The binder covers a mostly helical surface of a urease from Sphingomonadales, where a hydrophobic patch is bordered by acidic side chains and short loops. All structures and binding effects described here are computational predictions, not measurements.

The target, possibly one domain of the protein: MIVTALTLLFAAQAAALGEDYPPCDQEKADQGIQSAMNICAYNDYRKADADLNATWKKAAANAKAIDADADTSQFAELLASQRAWLAYRDAQCELETNRYLGGSIMPLVRANCLESMTEKRTAELNKYLEFPN

The starting minibinder, 75 residues long: QERERWRRMALAMLRDRMKDNGFDDEDIEEAIRILRRRIRNAPNKYEVFRAAYMVLFEYIKQRRKRRRKRRSRRR

The predicted pose of the binder on its target:
């Protein structure tokens, strides 16, 4: 209960407070400094992940409400879909990243892939939320 | 705004990585021109950076191919 609230707060504050992961130095990233680009890209993925998590909570609550009203299995189906998507995302981004073996850009490739796929999933969950039953 | 930031970052990254890999200014400026064309209508951040990764590795692969060919012919 407290851990969940602190985790969400930490995710938002991590970008501002510089928790365990280094803060994004956008000025250096804008100059093309690879380490700064890698760090800023991972922070962008963390923001996309936090947005997905918030949208997931809404979609899960919506599916549970549908199930309670209509005695259906919407939440179970949604959860199975989310778990399959998560596995797919991680595998796909690993596949793409490994094309650049040993290069300093590998963290950047991975983070951009994760962010992109996570943003697309958030859009899919928002579309799910647009069709209430 | 965000799109222009991503473009600037990708172009700067390509320049720096090509310098680190020992490419001369002529090659770097040609690669920059190629990347500018490829990202002109890129639909998102991911495609902007992917184009930069691809240009970088196209140049690296082509130079390695030329170096191996020259060495095998001479020695």
């Amino acid at each position: 209960m407290i851990v969940t609230a602190l985790t969400l707060l930490f995710a938002a504050q991590a970008a501002a407070l510089g928790e365990d992961y280094p803060p994004c130095d956008q000025e250096k990233a804008d100059q093309g400094i690879q380490s700064a680009m890698n760090i800023c890209a991972y922070n962008d993925y963390r923001k996309a992940d936090a947005d997905l998590n918030a949208t997931w909570k809404k979609a899960a609550a919506n599916a549970k409400a549908i199930d309670a009203d209509a005695d259906t299995s919407q939440f179970a189906e949604l959860l199975a879909s989310q778990r399959a998507w998560l596995a797919y995302r991680d595998a796909q981004c690993e596949l793409e990243t490994n094309r650049y073996l040993g290069g300093s850009i590998m963290p950047l490739v991975r983070a951009n892939c994760l962010e992109s796929m996570t943003e697309k999933r958030t859009a899919e969950l928002n579309k799910y939320l647009e069709f209430p039953n | 705004q965000e799109r222009e930031r991503w473009r600037r970052m990708a172009l700067a990254m390509l320049r720096d990585r090509m310098k680190d890999n020992g490419f001369d200014d002529e090659d770097i400026e040609e690669a920059i021109r190629i990347l500018r064309r490829r990202i002109r209508n890129a639909p998102n951040k991911y495609e902007v950076f992917r184009a930069a990764y691809m240009v970088l590795f196209e140049y690296i692969k082509q130079r390695r191919k030329r170096r191996r060919k020259r060495r095998s012919r001479r020695r």

Binder helix 1 runs along target Q26 to M37, while helix 3 lies mainly against target E96 to S116. Each variant is made from the best design so far, called the template, and compared with it.

## Variant 1: A12E + F57Y

Binder A12 grazes target D30, Q31 and G32, and binder F57 grazes target Y100. With A12E + F57Y, predicted affinity falls far below the template's, and no reliable pose emerges. A glutamate beside target D30 may be repelled, though the tyrosine could also contribute.

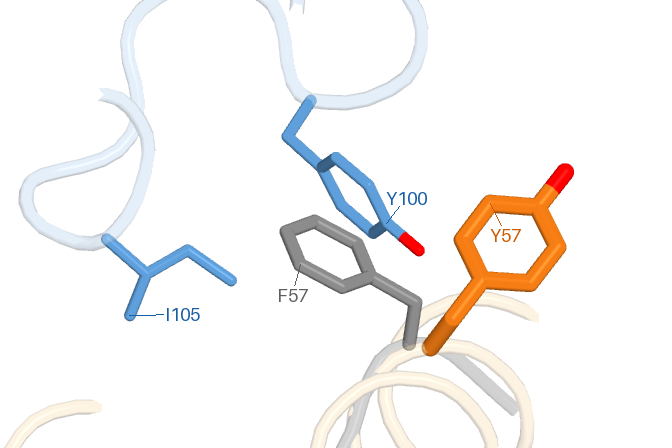
F57Y laid onto the template's pose near target Y100 and I105, with the old side chain gray, the new one orange and target residues blue. Each close-up shows one of several predicted models, with close polar atoms joined by dashes; a bond that most other predictions lack is treated as absent in the text.

## Variant 2: D16N + Y46H

Binder D16 brushes target Q31 to I33. Binder Y46 hydrogen-bonds to target E96 and rests against N112, C113 and S116. With D16N + Y46H, modelled binding gets much better, and this becomes the template.

Binder N16 hydrogen-bonds to the backbone of target Q31 and G32, while H46 keeps the bond to target E96. Unlike a charged aspartate, asparagine can donate hydrogen bonds to backbone carbonyls. That may explain the gain, although neither replacement is tested alone.

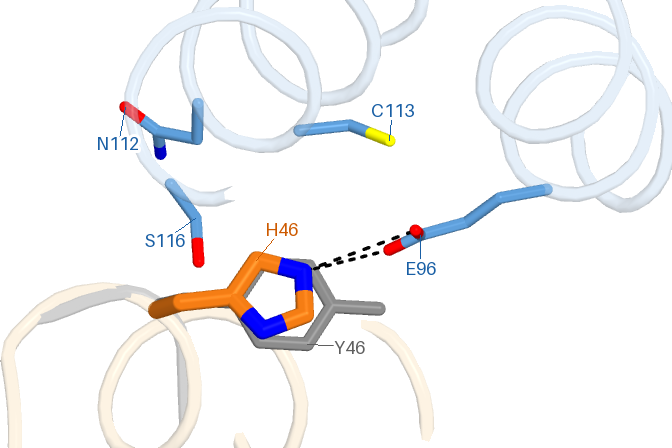
Y46H beside target E96, N112, C113 and S116.

## Variant 3: M9L + A12G + H46S

Binder M9 lies against target A29, D30 and M37, A12 sits near target Q31, and H46 bonds to target E96. Predicted binding is sharply down, with no dependable pose. Glycine may loosen the helix, and the shorter leucine and serine may fall short of their partners.

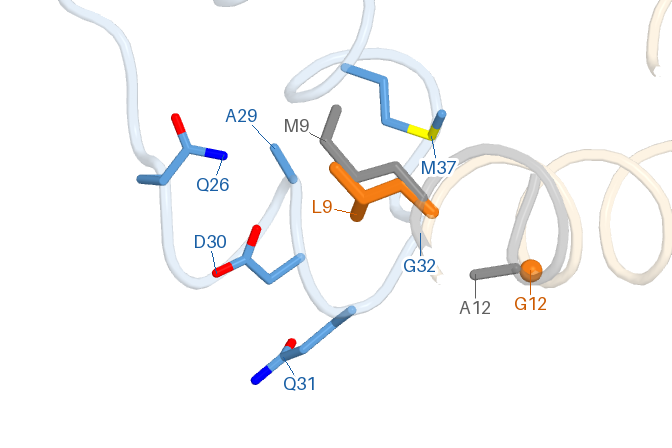
M9L and A12G near target A29, D30, Q31 and M37.

## Variant 4: R17L + Y53F

Binder R17 hydrogen-bonds to target G32 and Q34. Binder Y53 nestles among target Y100, I105, L108 and V109 and bonds to N112. This variant is predicted to be a much weaker binder than the template. Binder L17 touches only target I105, and F53 only target Y100 and I105. Neither new side chain can hydrogen-bond, a plausible cost at one or both sites.

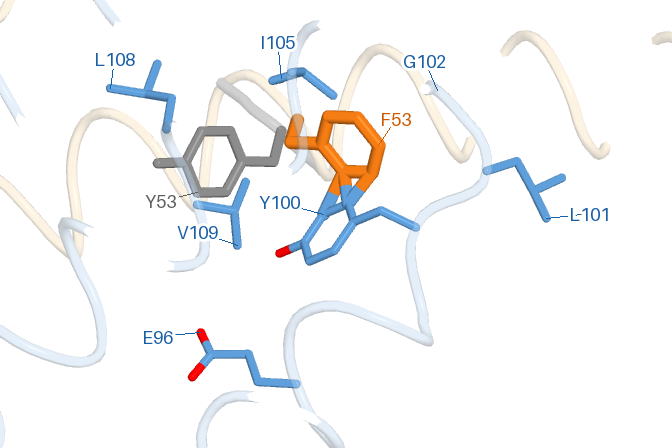
Y53F among target Y100, I105, L108 and V109.

## Variant 5: M9A + R17L + H46Q

Binder M9, R17 and H46 reach target M37, Q34 and E96, respectively. Replacing them is expected to lower affinity greatly. Binder A9 keeps only target D30, L17 scarcely makes contact, and Q46 rests on target N112 without a hydrogen bond. The losses probably add up across both helices.

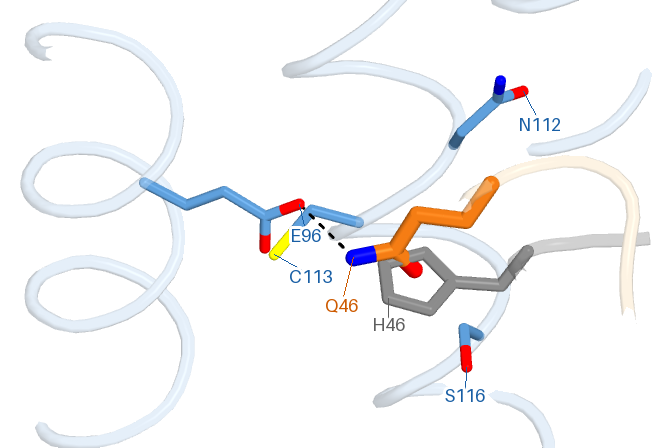
H46Q near target E96, N112 and S116.

## Variant 6: N16M + F49Y + Y53S

Binder N16 bonds to the target backbone, F49 lies on target M37 and L108, and Y53 covers the hydrophobic patch. The computed verdict is strongly destabilizing for binding, and no convincing pose is found. Methionine cannot reproduce the amide's bonds, tyrosine brings a hydroxyl to a greasy site, and serine removes a ring. Any of these could be responsible.

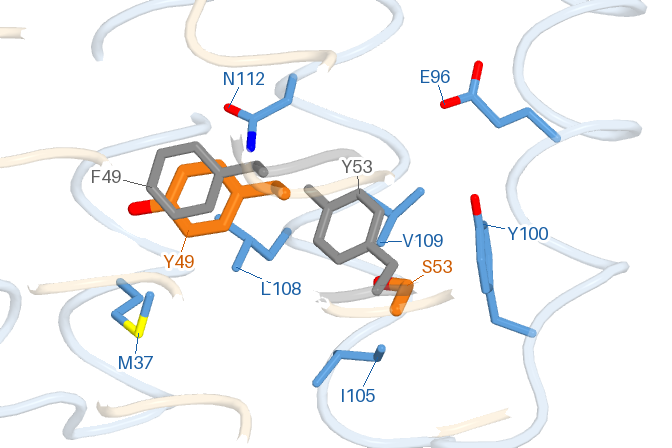
Y53S and F49Y facing target M37, Y100, I105 and L108.

## Variant 7: R17Q + N21H + Y53F

Binder R17 bonds to target G32 and Q34, Y53 bonds to target N112, and binder N21 has no lasting contact. Predicted affinity increases, and all three replacements enter the template.

Binder Q17 bridges target Q34 and S104 with hydrogen bonds, while binder H21 stays free. Binder F53 keeps the hydrophobic contacts, so the hydroxyl appears dispensable, which points to R17L as the likelier problem in variant 4. Elsewhere, binder M13 gains target Q34 and I105, and binder H46 trades its bond to target E96 for a backbone bond to N112. The shorter glutamine may let the helices settle more snugly.

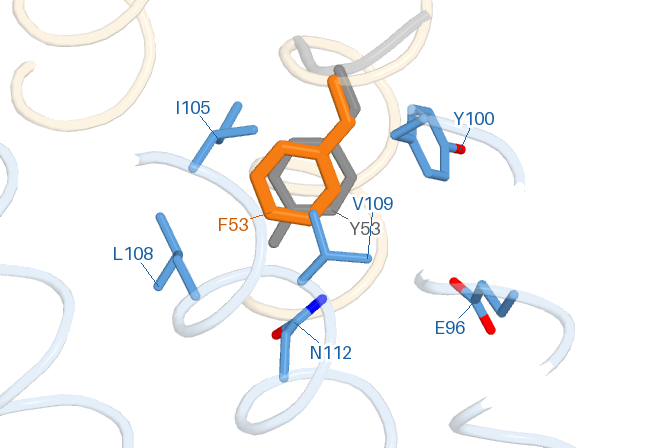
Y53F with target Y100, I105, L108, V109 and N112.

## Variant 8: K45D + F49H

Binder K45 forms salt bridges with target D44 and E115, and F49 contacts target M37, L108 and N112. Here, modelled binding gets much worse, leaving no trustworthy pose. Aspartate probably turns attraction into repulsion, and histidine may be too polar to stand in for phenylalanine.

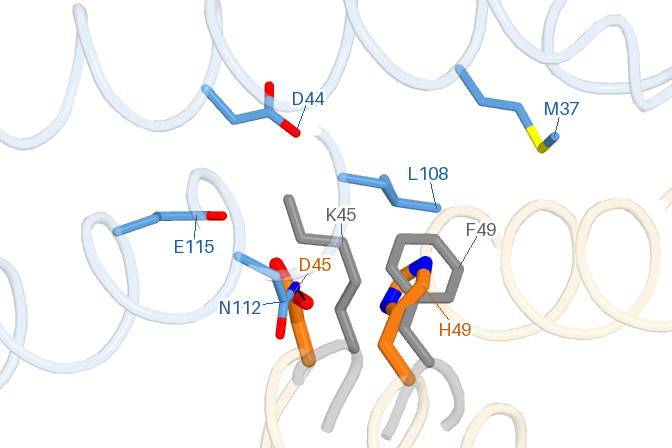
K45D and F49H near target M37, D44, L108 and E115.

## Variant 9: A12E + H46L + F49I

Binder A12 touches target Q31, H46 bonds to target N112, and F49 spans target M37, L108 and N112. Computed binding is far down against the template. Binder E12 still touches target Q31, but L46 loses the hydrogen bonds and I49 keeps only target L108. Binder F53 loses part of its patch and binder E2 nears the like-charged target D44, suggesting a shifted pose.

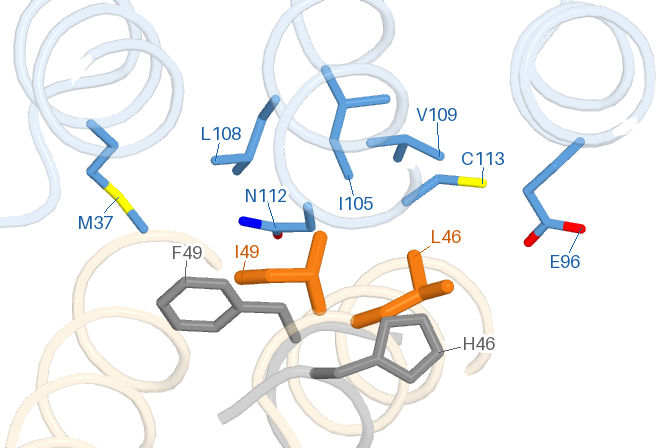
H46L and F49I near target M37, L108, N112 and C113.

## Variant 10: A12N + M54Q

Binder A12 rests on target Q31, and M54 on target Y100. The variant is predicted to be a stronger binder, and it becomes the template.

Binder N12 adds a hydrogen bond to the backbone of target D30, Q54 only grazes target Y100, and F53 gains contact with target N112. The new bond is the likelier source of the gain, since it engages an acidic region without adding charge, but the replacements are not separated.

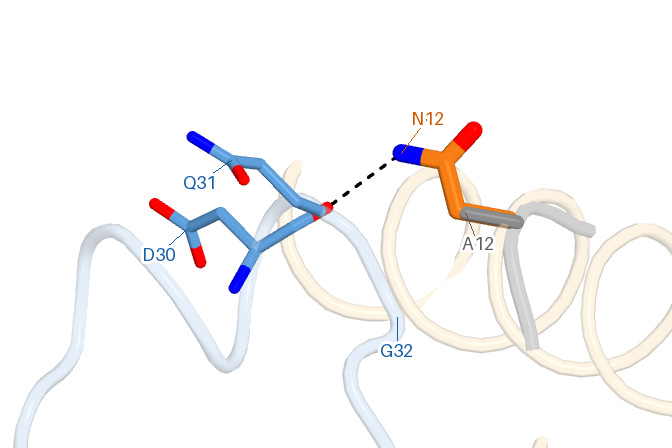
A12N beside target D30, Q31 and G32.

## Variant 11: Q17D + R50E

Binder Q17 bonds to target Q34 and S104, and R50 forms a salt bridge with target E96. Q17D + R50E is expected to lower affinity steeply. Binder D17 loses its bonds, and E50 sets a negative charge beside target E96. Short reach and repulsion probably both matter.

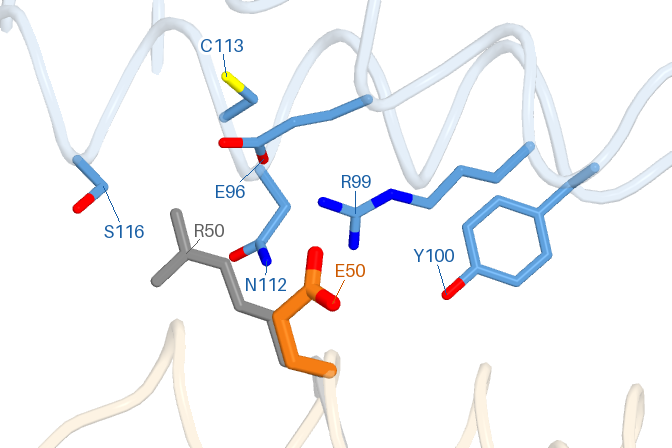
R50E near target E96, R99 and Y100.

## Variant 12: Q17K + H46K + R50A

Binder Q17 bridges target Q34 and S104, H46 now bonds to target N112 and E119, and R50 pairs with target E96. The change is predicted to destabilize binding severely. Binder K46 takes over the salt bridge that A50 cannot make but loses the histidine's bonds, and K17 bonds only to target S104. Positive charge apparently cannot substitute for well-placed hydrogen bonds.

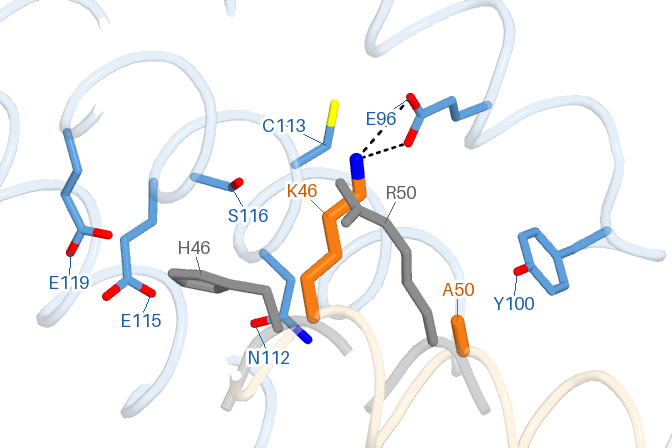
H46K and R50A near target E96, Y100, N112 and E119.

## Variant 13: M18L + I34V

Neither binder M18, in helix 1, nor binder I34, in helix 2, consistently touches the target. Predicted affinity roughly matches that of the template, which is retained. The new residues also stay off the interface, probably explaining the tolerance.

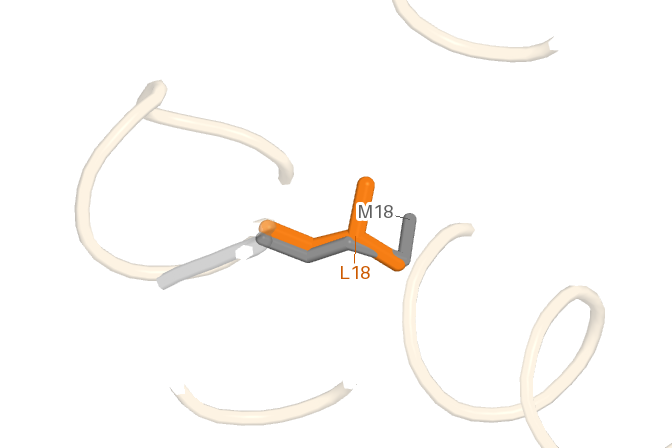
M18L, with no target residue close enough to draw.

## Variant 14: E26A + I39Q

Binder E26 and I39 sit in helix 2 without lasting target contacts. Modelled binding stays about where it was, and the template is unchanged. Neither new residue engages the target. Binder F49 loses contact with target L108 and N112, a change the outcome does not reflect.

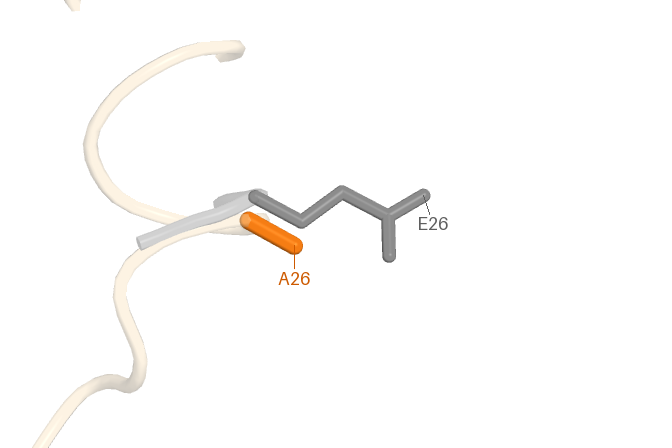
E26A, with no target residue in drawing range.

## Variant 15: N12D + Q17R

Binder N12 bonds to the backbone of target D30, and Q17 to target Q34 and S104. Predicted binding is down by a wide margin. Binder D12 loses the backbone bond, R17 keeps target Q34 but not S104, and N16 releases target Q31. Since arginine served in earlier templates, the acid beside target D30 is a natural suspect, though both replacements may contribute.

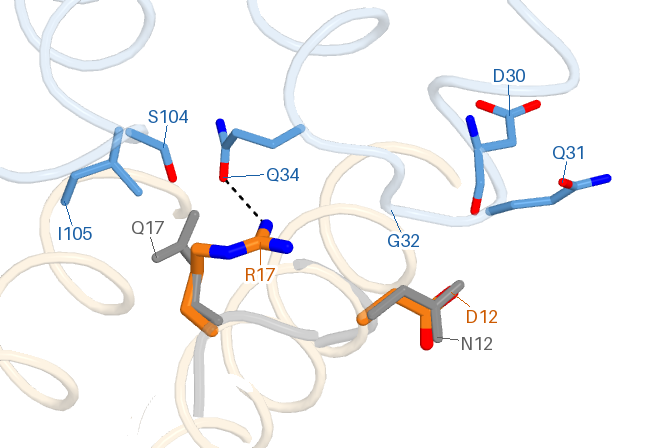
Q17R and N12D near target D30, Q31, Q34 and S104.

## Variant 16: R8N + F49D

Binder R8 forms a salt bridge with target D30, and F49 covers target M37, L108 and N112. This variant is computed to be a far weaker binder. Binder N8 loses the salt bridge, and D49 bonds to target N112 but gives up the hydrophobic contacts. That bond is unlikely to repay the cost of putting a charge in a greasy site.

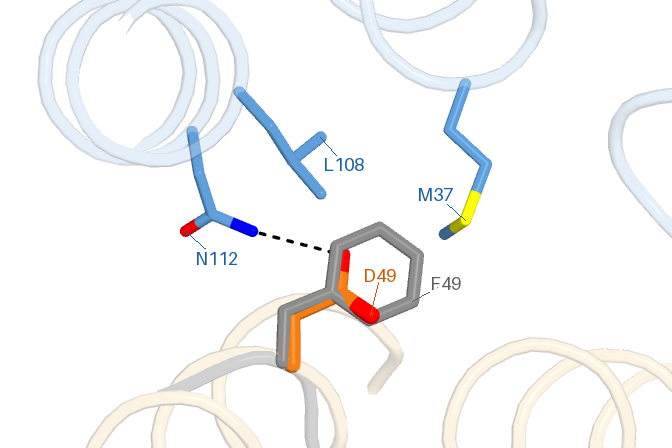
F49D facing target M37, L108 and N112.

## Variant 17: Q17A + F49L

Binder Q17 holds target Q34 and S104, while F49 lies across target M37, L108 and N112. Q17A + F49L is expected to lower affinity substantially. Binder A17 loses contact, and L49 reaches only target N112. Hydrophobicity without the ring's size may be insufficient, although the missing glutamine could also explain the drop.

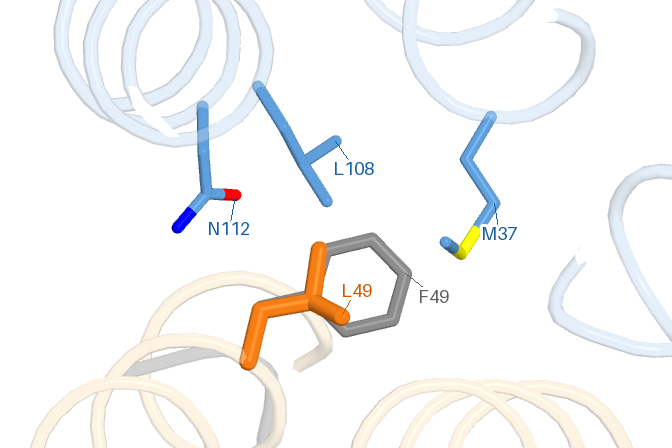
F49L beside target M37, L108 and N112.

## Variant 18: M9K + Q54L

Binder M9 contacts target A29, D30 and M37, and Q54 skims target Y100. The predicted verdict is destabilizing for binding, so the template stands. Binder K9 loses target M37, while L54 still only skims target Y100. Binder M13 and F49 also shed contacts. Lysine's charged tip probably suits target M37 less well than methionine does.

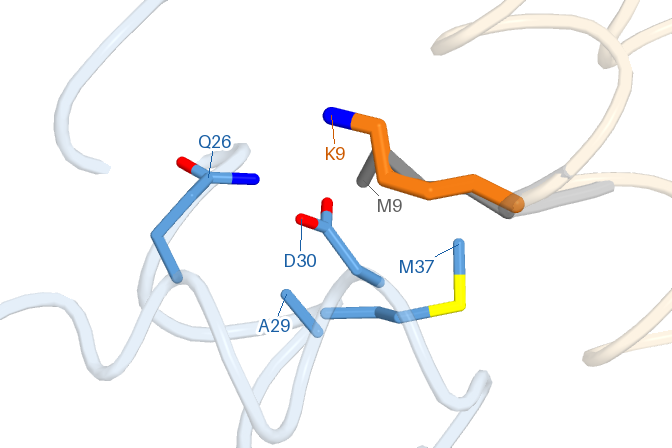
M9K near target Q26, A29, D30 and M37.

## What the target wants

The best design carries A12N + D16N + R17Q + N21H + Y46H + Y53F + M54Q. It is predicted to bind far better than the start, with a confidently modelled interface.

Its sequence: QERERWRRMALNMLRNQMKDHGFDDEDIEEAIRILRRRIRNAPNKHEVFRAAFQVLFEYIKQRRKRRRKRRSRRR

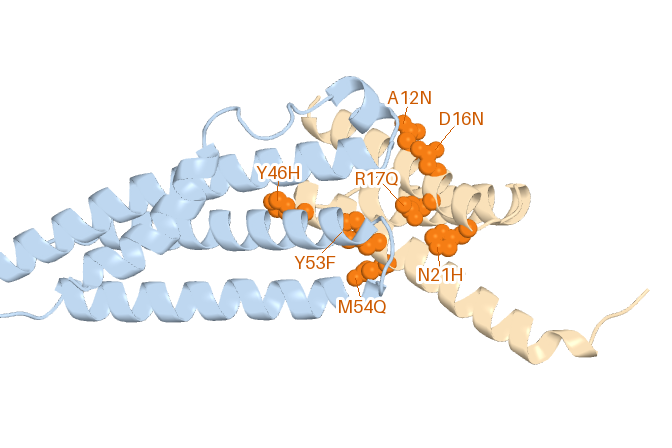
The final complex, with the target pale blue, the binder pale orange and side chains that differ from the start as orange spheres.

Because replacements always come in groups, preferences at single positions remain inferences. At the centre, the predictions favor large hydrophobic side chains: binder M9, M13 and F49 around target M37, and binder F53 against target Y100, I105, L108 and V109.

Along helix 1 they favor neutral amides, with binder N12 and N16 bonding to the backbone of target D30 to G32, and Q17 bridging target Q34 and S104. On helix 3, binder H46 suits target N112 and E119. The acidic border calls for positive partners: binder R5 and R8 for target D30, K45 for target D44 and E115, and R50 for target E96.

The predictions argue against acids at binder positions 12, 17, 45, 49 and 50, against giving up the rings at 49 and 53 or the methionine at 9, and against nonpolar side chains at 16, 17 and 46. Binder positions 18, 26, 34 and 39, off the interface, tolerate the replacements tried.